Scientist: The site on this KTSC domain-containing protein from Rhizobiaceae mixes lysines and arginines with tyrosines, aliphatic side chains and exposed backbone. How can a minibinder satisfy the charges and polar groups while covering the greasy parts? Here are the sequences.

Target: MSTLDDGRVDGKYPLTYRNFGAIFIALRGVSMRLRIAFVFAVLAVSPVSAEELCPKYGKCVPADQFACQEVDRSSVVTRVCYNEAKAYMIIRLKKTDYHYCDVDPATVSDLLTSQSIGRFYNKHIKGSATNGRFDCRTHPVPTF

Starting binder: MSRVDRVIDAVREAIREAERTGRVDADAIARRKEELGYEEVLGENSPPTYDGDDSIETLRDDLADLERIRRAEAQ

Folding the sequences together gives this model.
């Protein structure tokens, strides 16, 4: 019983036990911190997934190709996304995206600065009100 | 009765209701138009939604557009 104490160990294991113990503790600490960092890195990667805009009558397009503005002052128009170089607008009406083609930047500016965004859309953009002026079936649909 | 005729009748009823009450129920009209297939009549860029602007003039503009479309379909 006490011989084991002597053979020890003590002080007691400065080279084999304490140094290795400290190494194991450091490895466990690093392993724990590595696990935490790994989990954080995985969570951070999740929010970077590519977002798309998927208009009801068009193909999904990468959202990062558009200047999007959330709209809070209209009960029906909730977001306006515009690519000026391609003159392509995707407008969200409630929960559904619709696409419009050959839309000049002045029309988008007038929409976004109008007193009523919904009334402007219904009068100046909506296909039935404009005889299809911005209808993507009669204009080239941009590719991305 | 054609689908465009049913949509026209629904918009006319909404105008009469708004004249009686002094208000436009934009959500009720949008739901009714959706039920009647308004978007199929007018094409993909004419969804049946209105902003919360309760204007009878907006309904009258919509009626005029629908009547123009019906005339074009009648050849």
């Amino acid at each position: 019983m006490s011989t084991l104490d002597d053979g020890r160990v003590d002080g007691k294991y400065p080279l084999t036990y304490r140094n290795f113990g400290a190494i194991f503790i450091a490895l466990r600490g690093v392993s724990m911190r590595l696990r935490i960092a790994f989990v954080f890195a995985v969570l951070a990667v999740s929010p970077v997934s590519a977002e798309e805009l998927c208009p009801k009558y068009g193909k999904c397009v990468p959202a990062d190709q558009f200047a999007c503005q959330e709209v809070d002052r209209s009960s029906v128009v909730t977001r306006v996304c515009y690519n000026e170089a391609k003159a392509y607008m995707i407008i969200r009406l409630k929960k559904t995206d619709y696409h419009y083609c050959d839309v000049d930047p002045a029309t988008v500016s007038d929409l976004l600065t109008s007193q009523s965004i919904g009334r402007f859309y219904n009068k100046h953009i909506k296909g039935s009100a404009t005889n299809g002026r911005f209808d993507c079936r009669t204009h080239p649909v941009p590719t991305f | 009765m054609s689908r465009v005729d049913r949509v026209i009748d629904a918009v006319r009823e909404a105008i009469r209701e708004a004249e009686r009450t002094g208000r436009v129920d934009a959500d009720a009209i949008a739901r009714r138009k959706e039920e009647l297939g308004y978007e199929e009549v007018l094409g993909e860029n004419s969804p049946p939604t209105y902003d919360g602007d309760d204007s009878i003039e907006t309904l009258r503009d919509d009626l005029a557009d629908l009547e123009r479309i019906r005339r074009a379909e009648a050849q």

Colleague: All structures and outcomes here come from computation, with nothing measured by experiment. The starting binder lays a long loop, roughly residues 43 to 54, across the target's L93, Y98 and Y100 and the backbone from K126 to S128, with helices on either side adding polar contacts. This design is the first baseline, and each round is judged against the best design so far.

Scientist: What happens when the binder takes the swaps E39N and E44N?

Colleague: The pair is predicted to weaken binding. Binder E39, in helix 3, forms a salt bridge with target K56 and a hydrogen bond with Y57, while E44, in the loop, pairs with target R137. Asparagine is shorter and neutral, so losing those charge pairs may matter, but the variant has no reliable pose to confirm it.

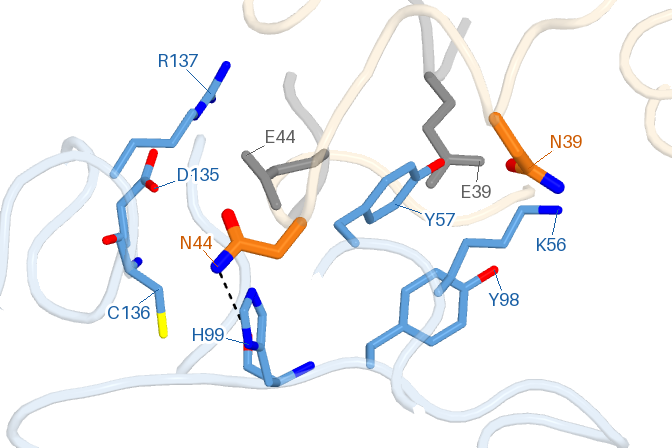
E39N and E44N near target K56, Y57 and R137, with old side chains in gray, new ones in orange and target residues in blue. Each close-up shows one of several predicted models, with close polar atoms joined by dashes; the discussion ignores those that don't recur across predictions.

Scientist: How about D51F with D65V?

Colleague: That underperforms in silico. The binder's loop residue D51 rests against target V76 and G118, and D65 in helix 4 against S128. Both swaps trade an acid for a hydrophobic group, which may suit this partly polar surface poorly, though the variant cannot be placed with confidence.

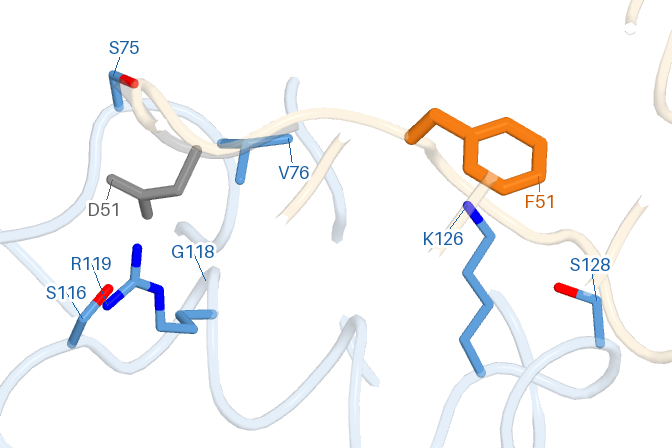
D51F laid onto the earlier design's pose, near target S75, V76 and G118.

Scientist: And N45H together with R68S?

Colleague: Binding is predicted to weaken. Binder N45 hydrogen-bonds through its backbone to target Y100 and G127, and R68 in helix 4 reaches the backbone of target S128. A histidine ring could crowd the first spot, and serine could fall short of the second. With the pose uncertain, both remain guesses.

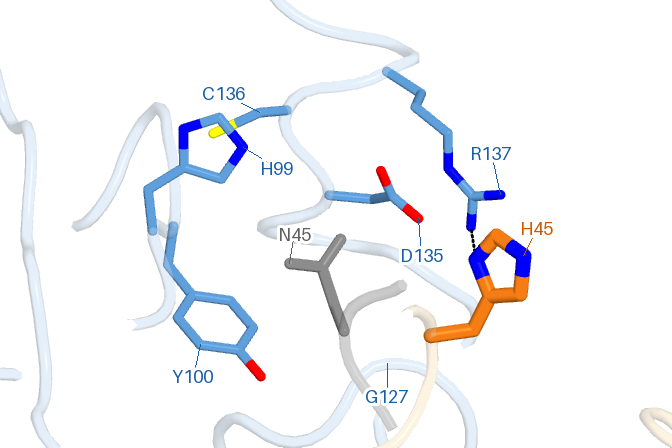
N45H beside target Y100, G127 and D135.

Scientist: What do the aromatic swaps G43W and D62Y do?

Colleague: They underperform in silico, and no dependable pose emerges. Binder G43 only grazes target R137, as D62 in helix 4 does K126, so the old contacts explain little. Glycine may allow a loop shape that tryptophan resists.

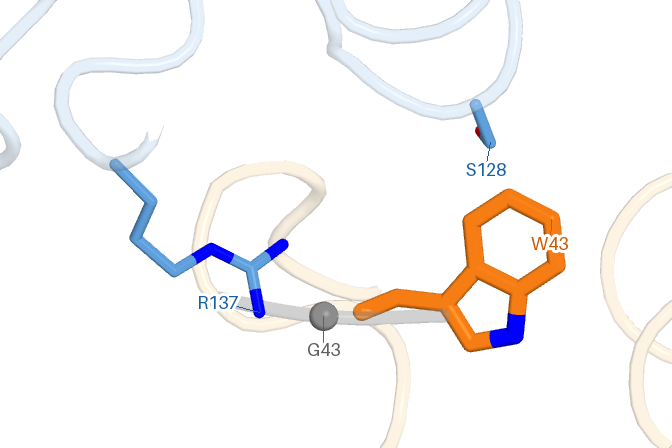
G43W with target S128 and R137.

Scientist: What about P47S and T58E?

Colleague: These are predicted to weaken binding. Binder P47 sets its ring against target L93 and Y98, and its backbone hydrogen-bonds to K126, whereas T58 in helix 4 just brushes target R119. Serine would give up both nonpolar surface and loop stiffness, a plausible cost, although the variant's placement is unresolved.

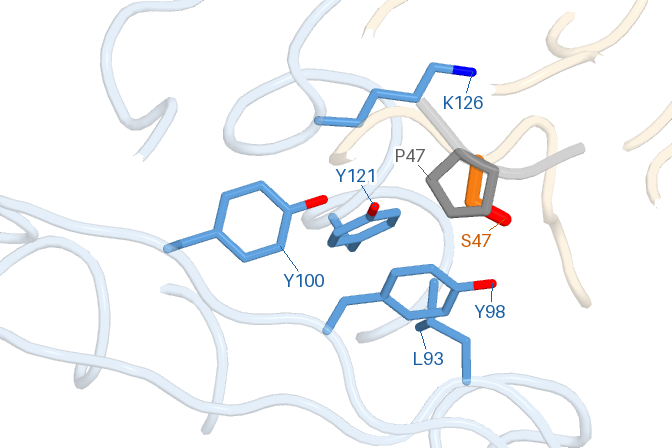
P47S near target L93, Y98 and K126.

Scientist: Suppose the loop gets G43N and E44Y.

Colleague: The variant underperforms in silico, again without a trustworthy pose. The binder loses the flexibility of G43 and the charge that E44 offers target R137. Tyrosine could in principle stack on an arginine, but nothing here shows that it does.

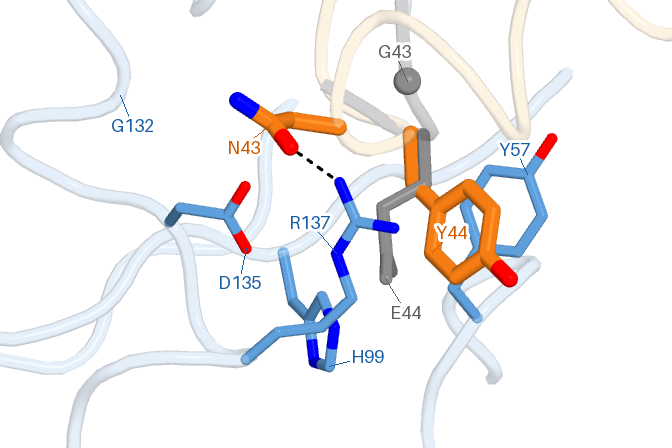
G43N and E44Y near target Y57, D135 and R137.

Scientist: How does E39R fare alongside R68F?

Colleague: It is predicted to weaken binding. Arginine at binder position 39 would put a positive charge where glutamate pairs with target K56, and phenylalanine at 68 cannot donate a side-chain hydrogen bond to target S128. Either could hurt, but the pose is too uncertain to say. The starting design remains the baseline.

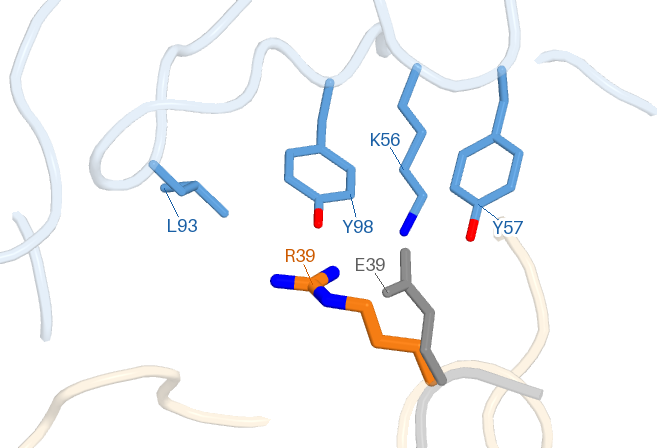
E39R laid onto the earlier design's pose, near target K56 and Y57.

Scientist: What comes of D9E with K33F?

Colleague: This pair outperforms the baseline in silico by a wide margin. Binder K33, in helix 2, sits close to target K126, so phenylalanine plausibly relieves repulsion between like charges. Neither F33 nor position 9 in helix 1 touches the target steadily, and the credit cannot be split. Elsewhere, binder T49 gains contacts with target L93 and N122, and D51 a hydrogen bond to the backbone of S75, while N45 leaves target D135. Both swaps enter the baseline.

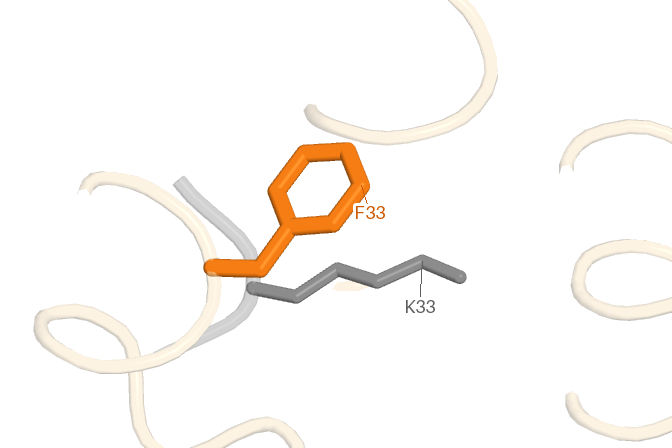
K33F on the binder, with no target residue close enough to be drawn.

Scientist: From there, what do E44L and S46D do?

Colleague: They are predicted to weaken binding sharply. Binder L44 abandons target Y57 and R137 for G127 and S128. D46 hydrogen-bonds to target Y100 and G127, where serine bonded to the backbone of S128. Meanwhile binder N45 loses its backbone bonds to Y100 and G127. The loop seems to slip out of register, and its new contacts apparently do not compensate.

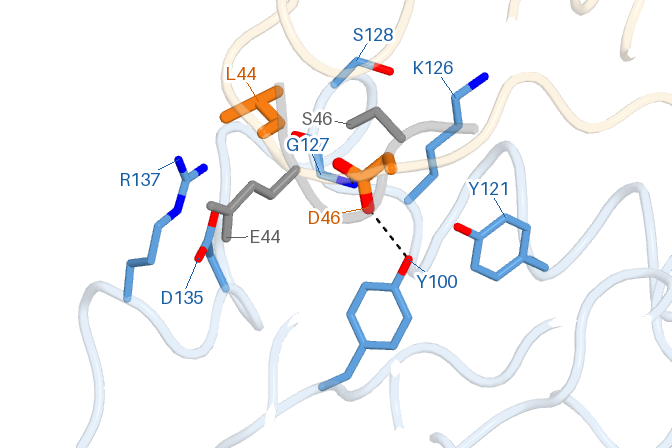
E44L and S46D among target Y100, G127, S128 and R137.

Scientist: And N45V with Y50H?

Colleague: That underperforms heavily in silico, with no credible pose. Binder Y50 only skims target S75 and V76, while N45 supplies those backbone bonds to Y100 and G127. Valine branches right beside the backbone and might disturb that geometry, but its effect is not isolated.

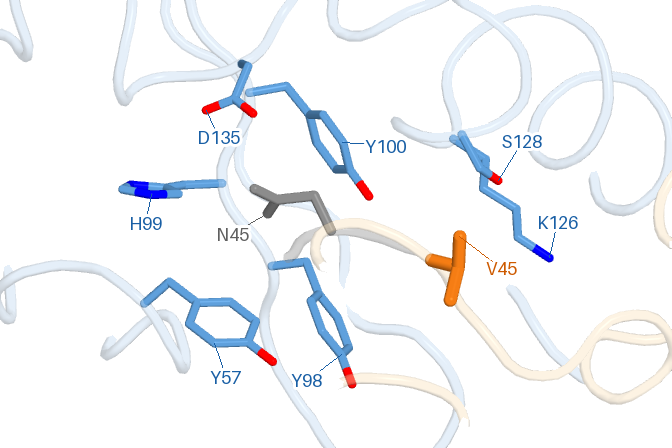
N45V laid onto the earlier design's pose, near target Y100, K126 and D135.

Scientist: What about Y38L and D54T?

Colleague: A large weakening of binding is predicted. In the baseline, binder Y38 in helix 3 hydrogen-bonds to target K126, and D54 in the loop bonds to S116 and lies against R119. Leucine lacks the hydroxyl, and threonine lacks the charge that suits a neighboring arginine. That is inference, since the variant's position is unclear.

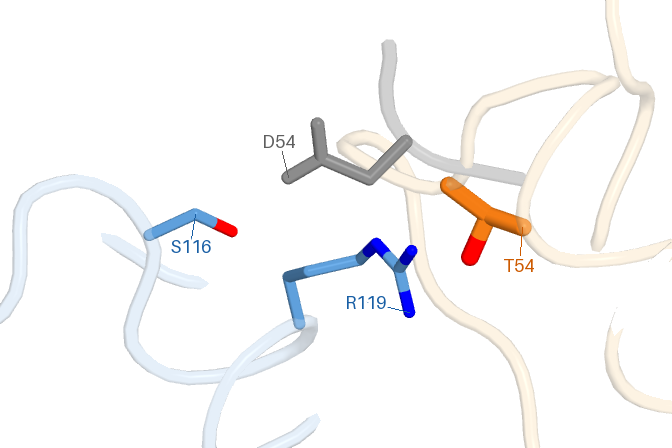
D54T laid onto the earlier design's pose, beside target S116 and R119.

Scientist: How do L42Q and P47Y turn out?

Colleague: They underperform badly in silico. Binder Y47 keeps the proline's contacts and also reaches target V76 and Y121, but Q42 in helix 3 largely loses leucine's contact with S128. Further along, binder D51 gives up its bond to the backbone of target S75, and D54 its bond to S116. A larger ring may touch more while displacing the rest of the loop.

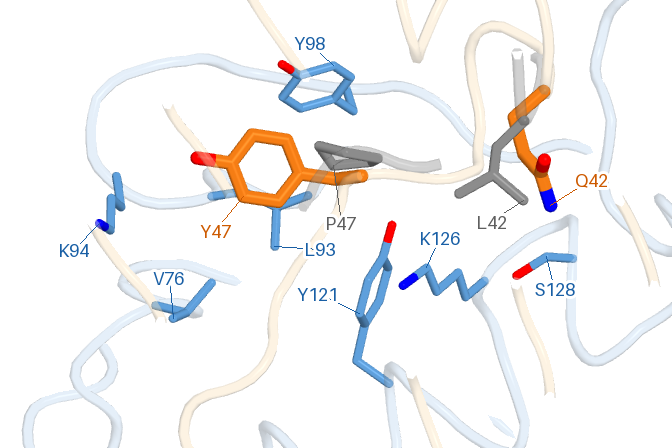
L42Q and P47Y with target V76, L93, Y98, Y121 and S128.

Scientist: What is the result of T49F plus D62N?

Colleague: Binding is predicted to weaken greatly. Binder T49 nestles against target V76 and L93 and hydrogen-bonds to N122, whereas F49 loses all of that and hardly reaches K126, perhaps because it is too large. In this baseline, binder D62 forms a salt bridge with target K126, which neutral N62 cannot keep. Binder Y38 also loses its bond to that lysine.

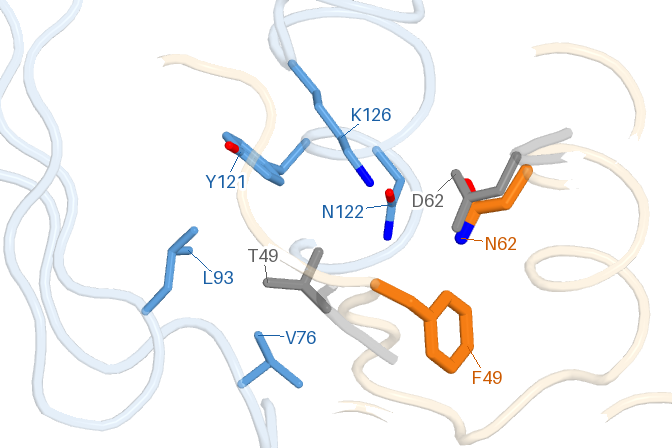
T49F and D62N near target V76, L93, N122 and K126.

Scientist: And D51F, this time with E57D?

Colleague: It underperforms in silico by a long way. Binder F51 lies against target V76, G118 and N122 but forfeits the aspartate's hydrogen bonds to S74 and S75. The shorter D57, in helix 4, no longer reaches target R119, and binder N45 loses its backbone bond to Y100. Both variants with F51 fall behind, suggesting that this spot prefers a polar group, though each carries another swap.

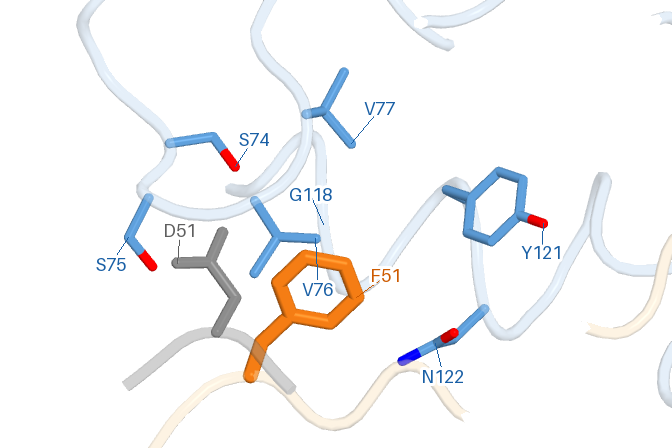
D51F near target S74, S75, V76 and G118.

Scientist: What do Y50G and D54I bring?

Colleague: They are predicted to weaken binding, and the pose shifts. Binder I54 loses the aspartate's contacts with target S116 and R119, and binder T49 and D51 give up hydrogen bonds to N122 and S74, respectively. Position 50 is marginal at the interface either way, though glycine might loosen the loop.

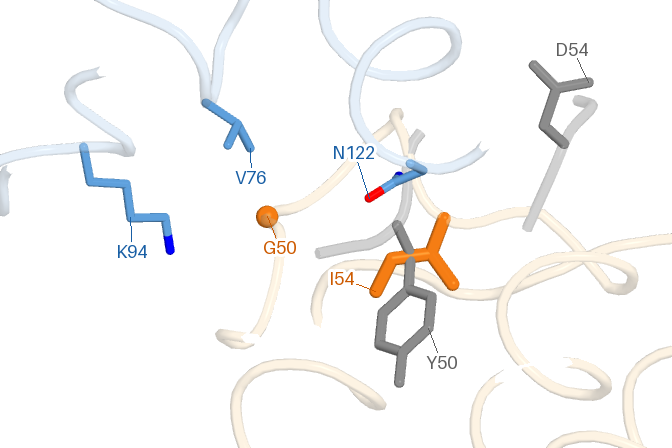
Y50G and D54I near target V76, K94 and N122, with the old binder laid onto the new pose.

Scientist: How about E44P and D61N?

Colleague: These are predicted to strengthen binding substantially. Binder P44 stays against target Y57 and R137, giving up the salt bridge but also the like-charge encounter with D135, to which binder N45 now hydrogen-bonds. N61 in helix 4 trades a salt bridge with target R119 for contact with A129. Binder E39 gains target Y98, while D51 loses bonds to S74 and the S75 backbone.

Removing the charge at 44 seems insufficient, since the asparagine, tyrosine and leucine variants all fall behind. Proline may hold the loop in a suitable shape, though N61 could contribute. Both swaps join the baseline.

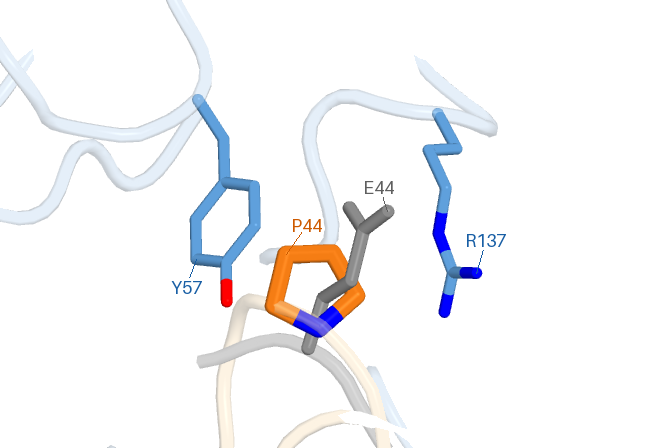
E44P beside target Y57 and R137.

Scientist: And N45A with T49I?

Colleague: The pair outperforms the baseline in silico and is kept. Binder A45 loses the asparagine's side-chain hydrogen bonds but retains the backbone bonds to target Y100 and G127. A small residue may fit here where histidine and valine seem not to. Binder I49 gives up hydrogen bonds to target N122 and lies against L93 and K94, a reasonable setting for an aliphatic group. Binder D51 gains a salt bridge with K94, while Y38 loses its bond to K126 and E39 leaves Y98. Neither swap is tested alone.

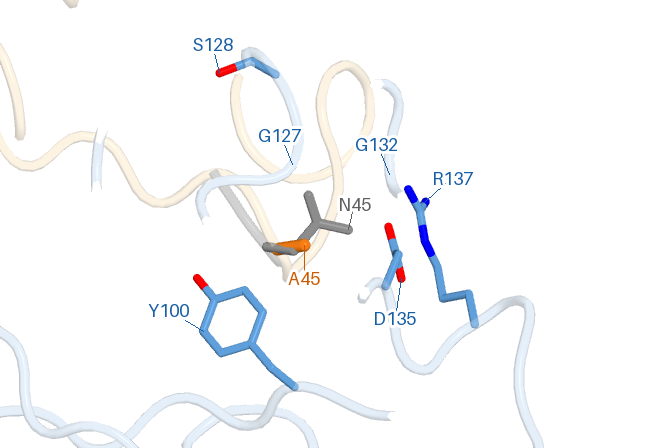
N45A near target Y100, G127 and D135.

Scientist: Which design is best overall?

Colleague: The one carrying D9E, K33F, E44P, N45A, T49I and D61N. It far outperforms the start in silico, and its interface is predicted with confidence.

Final binder: MSRVDRVIEAVREAIREAERTGRVDADAIARRFEELGYEEVLGPASPPIYDGDDSIETLRNDLADLERIRRAEAQ

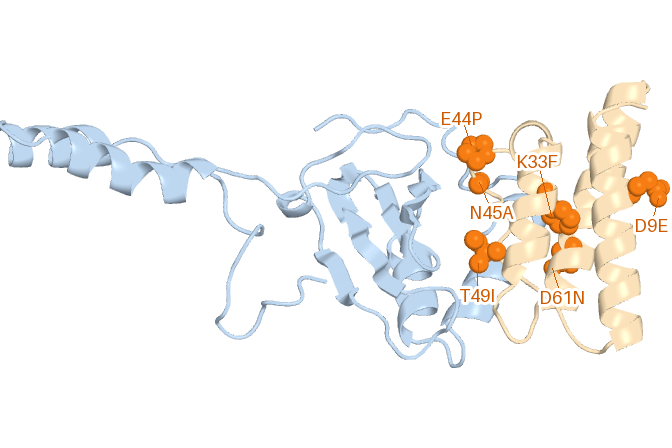
The whole final complex, with the target in pale blue, the binder in pale orange and the side chains that differ from the start as orange spheres.

Scientist: So what does this target want from a binder?

Colleague: With the caution that every swap comes paired, the predictions favor a compact, probably stiff loop at the center. That means binder P44 against target Y57 and R137, a small residue at 45 whose backbone meets Y100 and G127, S46 bonding to the backbone of S128, P47 against Y98, and a medium aliphatic side chain at 49 against L93.

Around that loop, they favor acids facing the target's basic residues: binder D27 and D51 for K94, E39 for K56, D53 and D54 for R119, and D62 for K126, with T58 hydrogen-bonding to target N122. They argue against a positive charge near target K126 or K56, against bulky rings at binder positions 43 to 45, 47, 49 and 51, and against changes that pull the loop's backbone away from target Y100 and G127.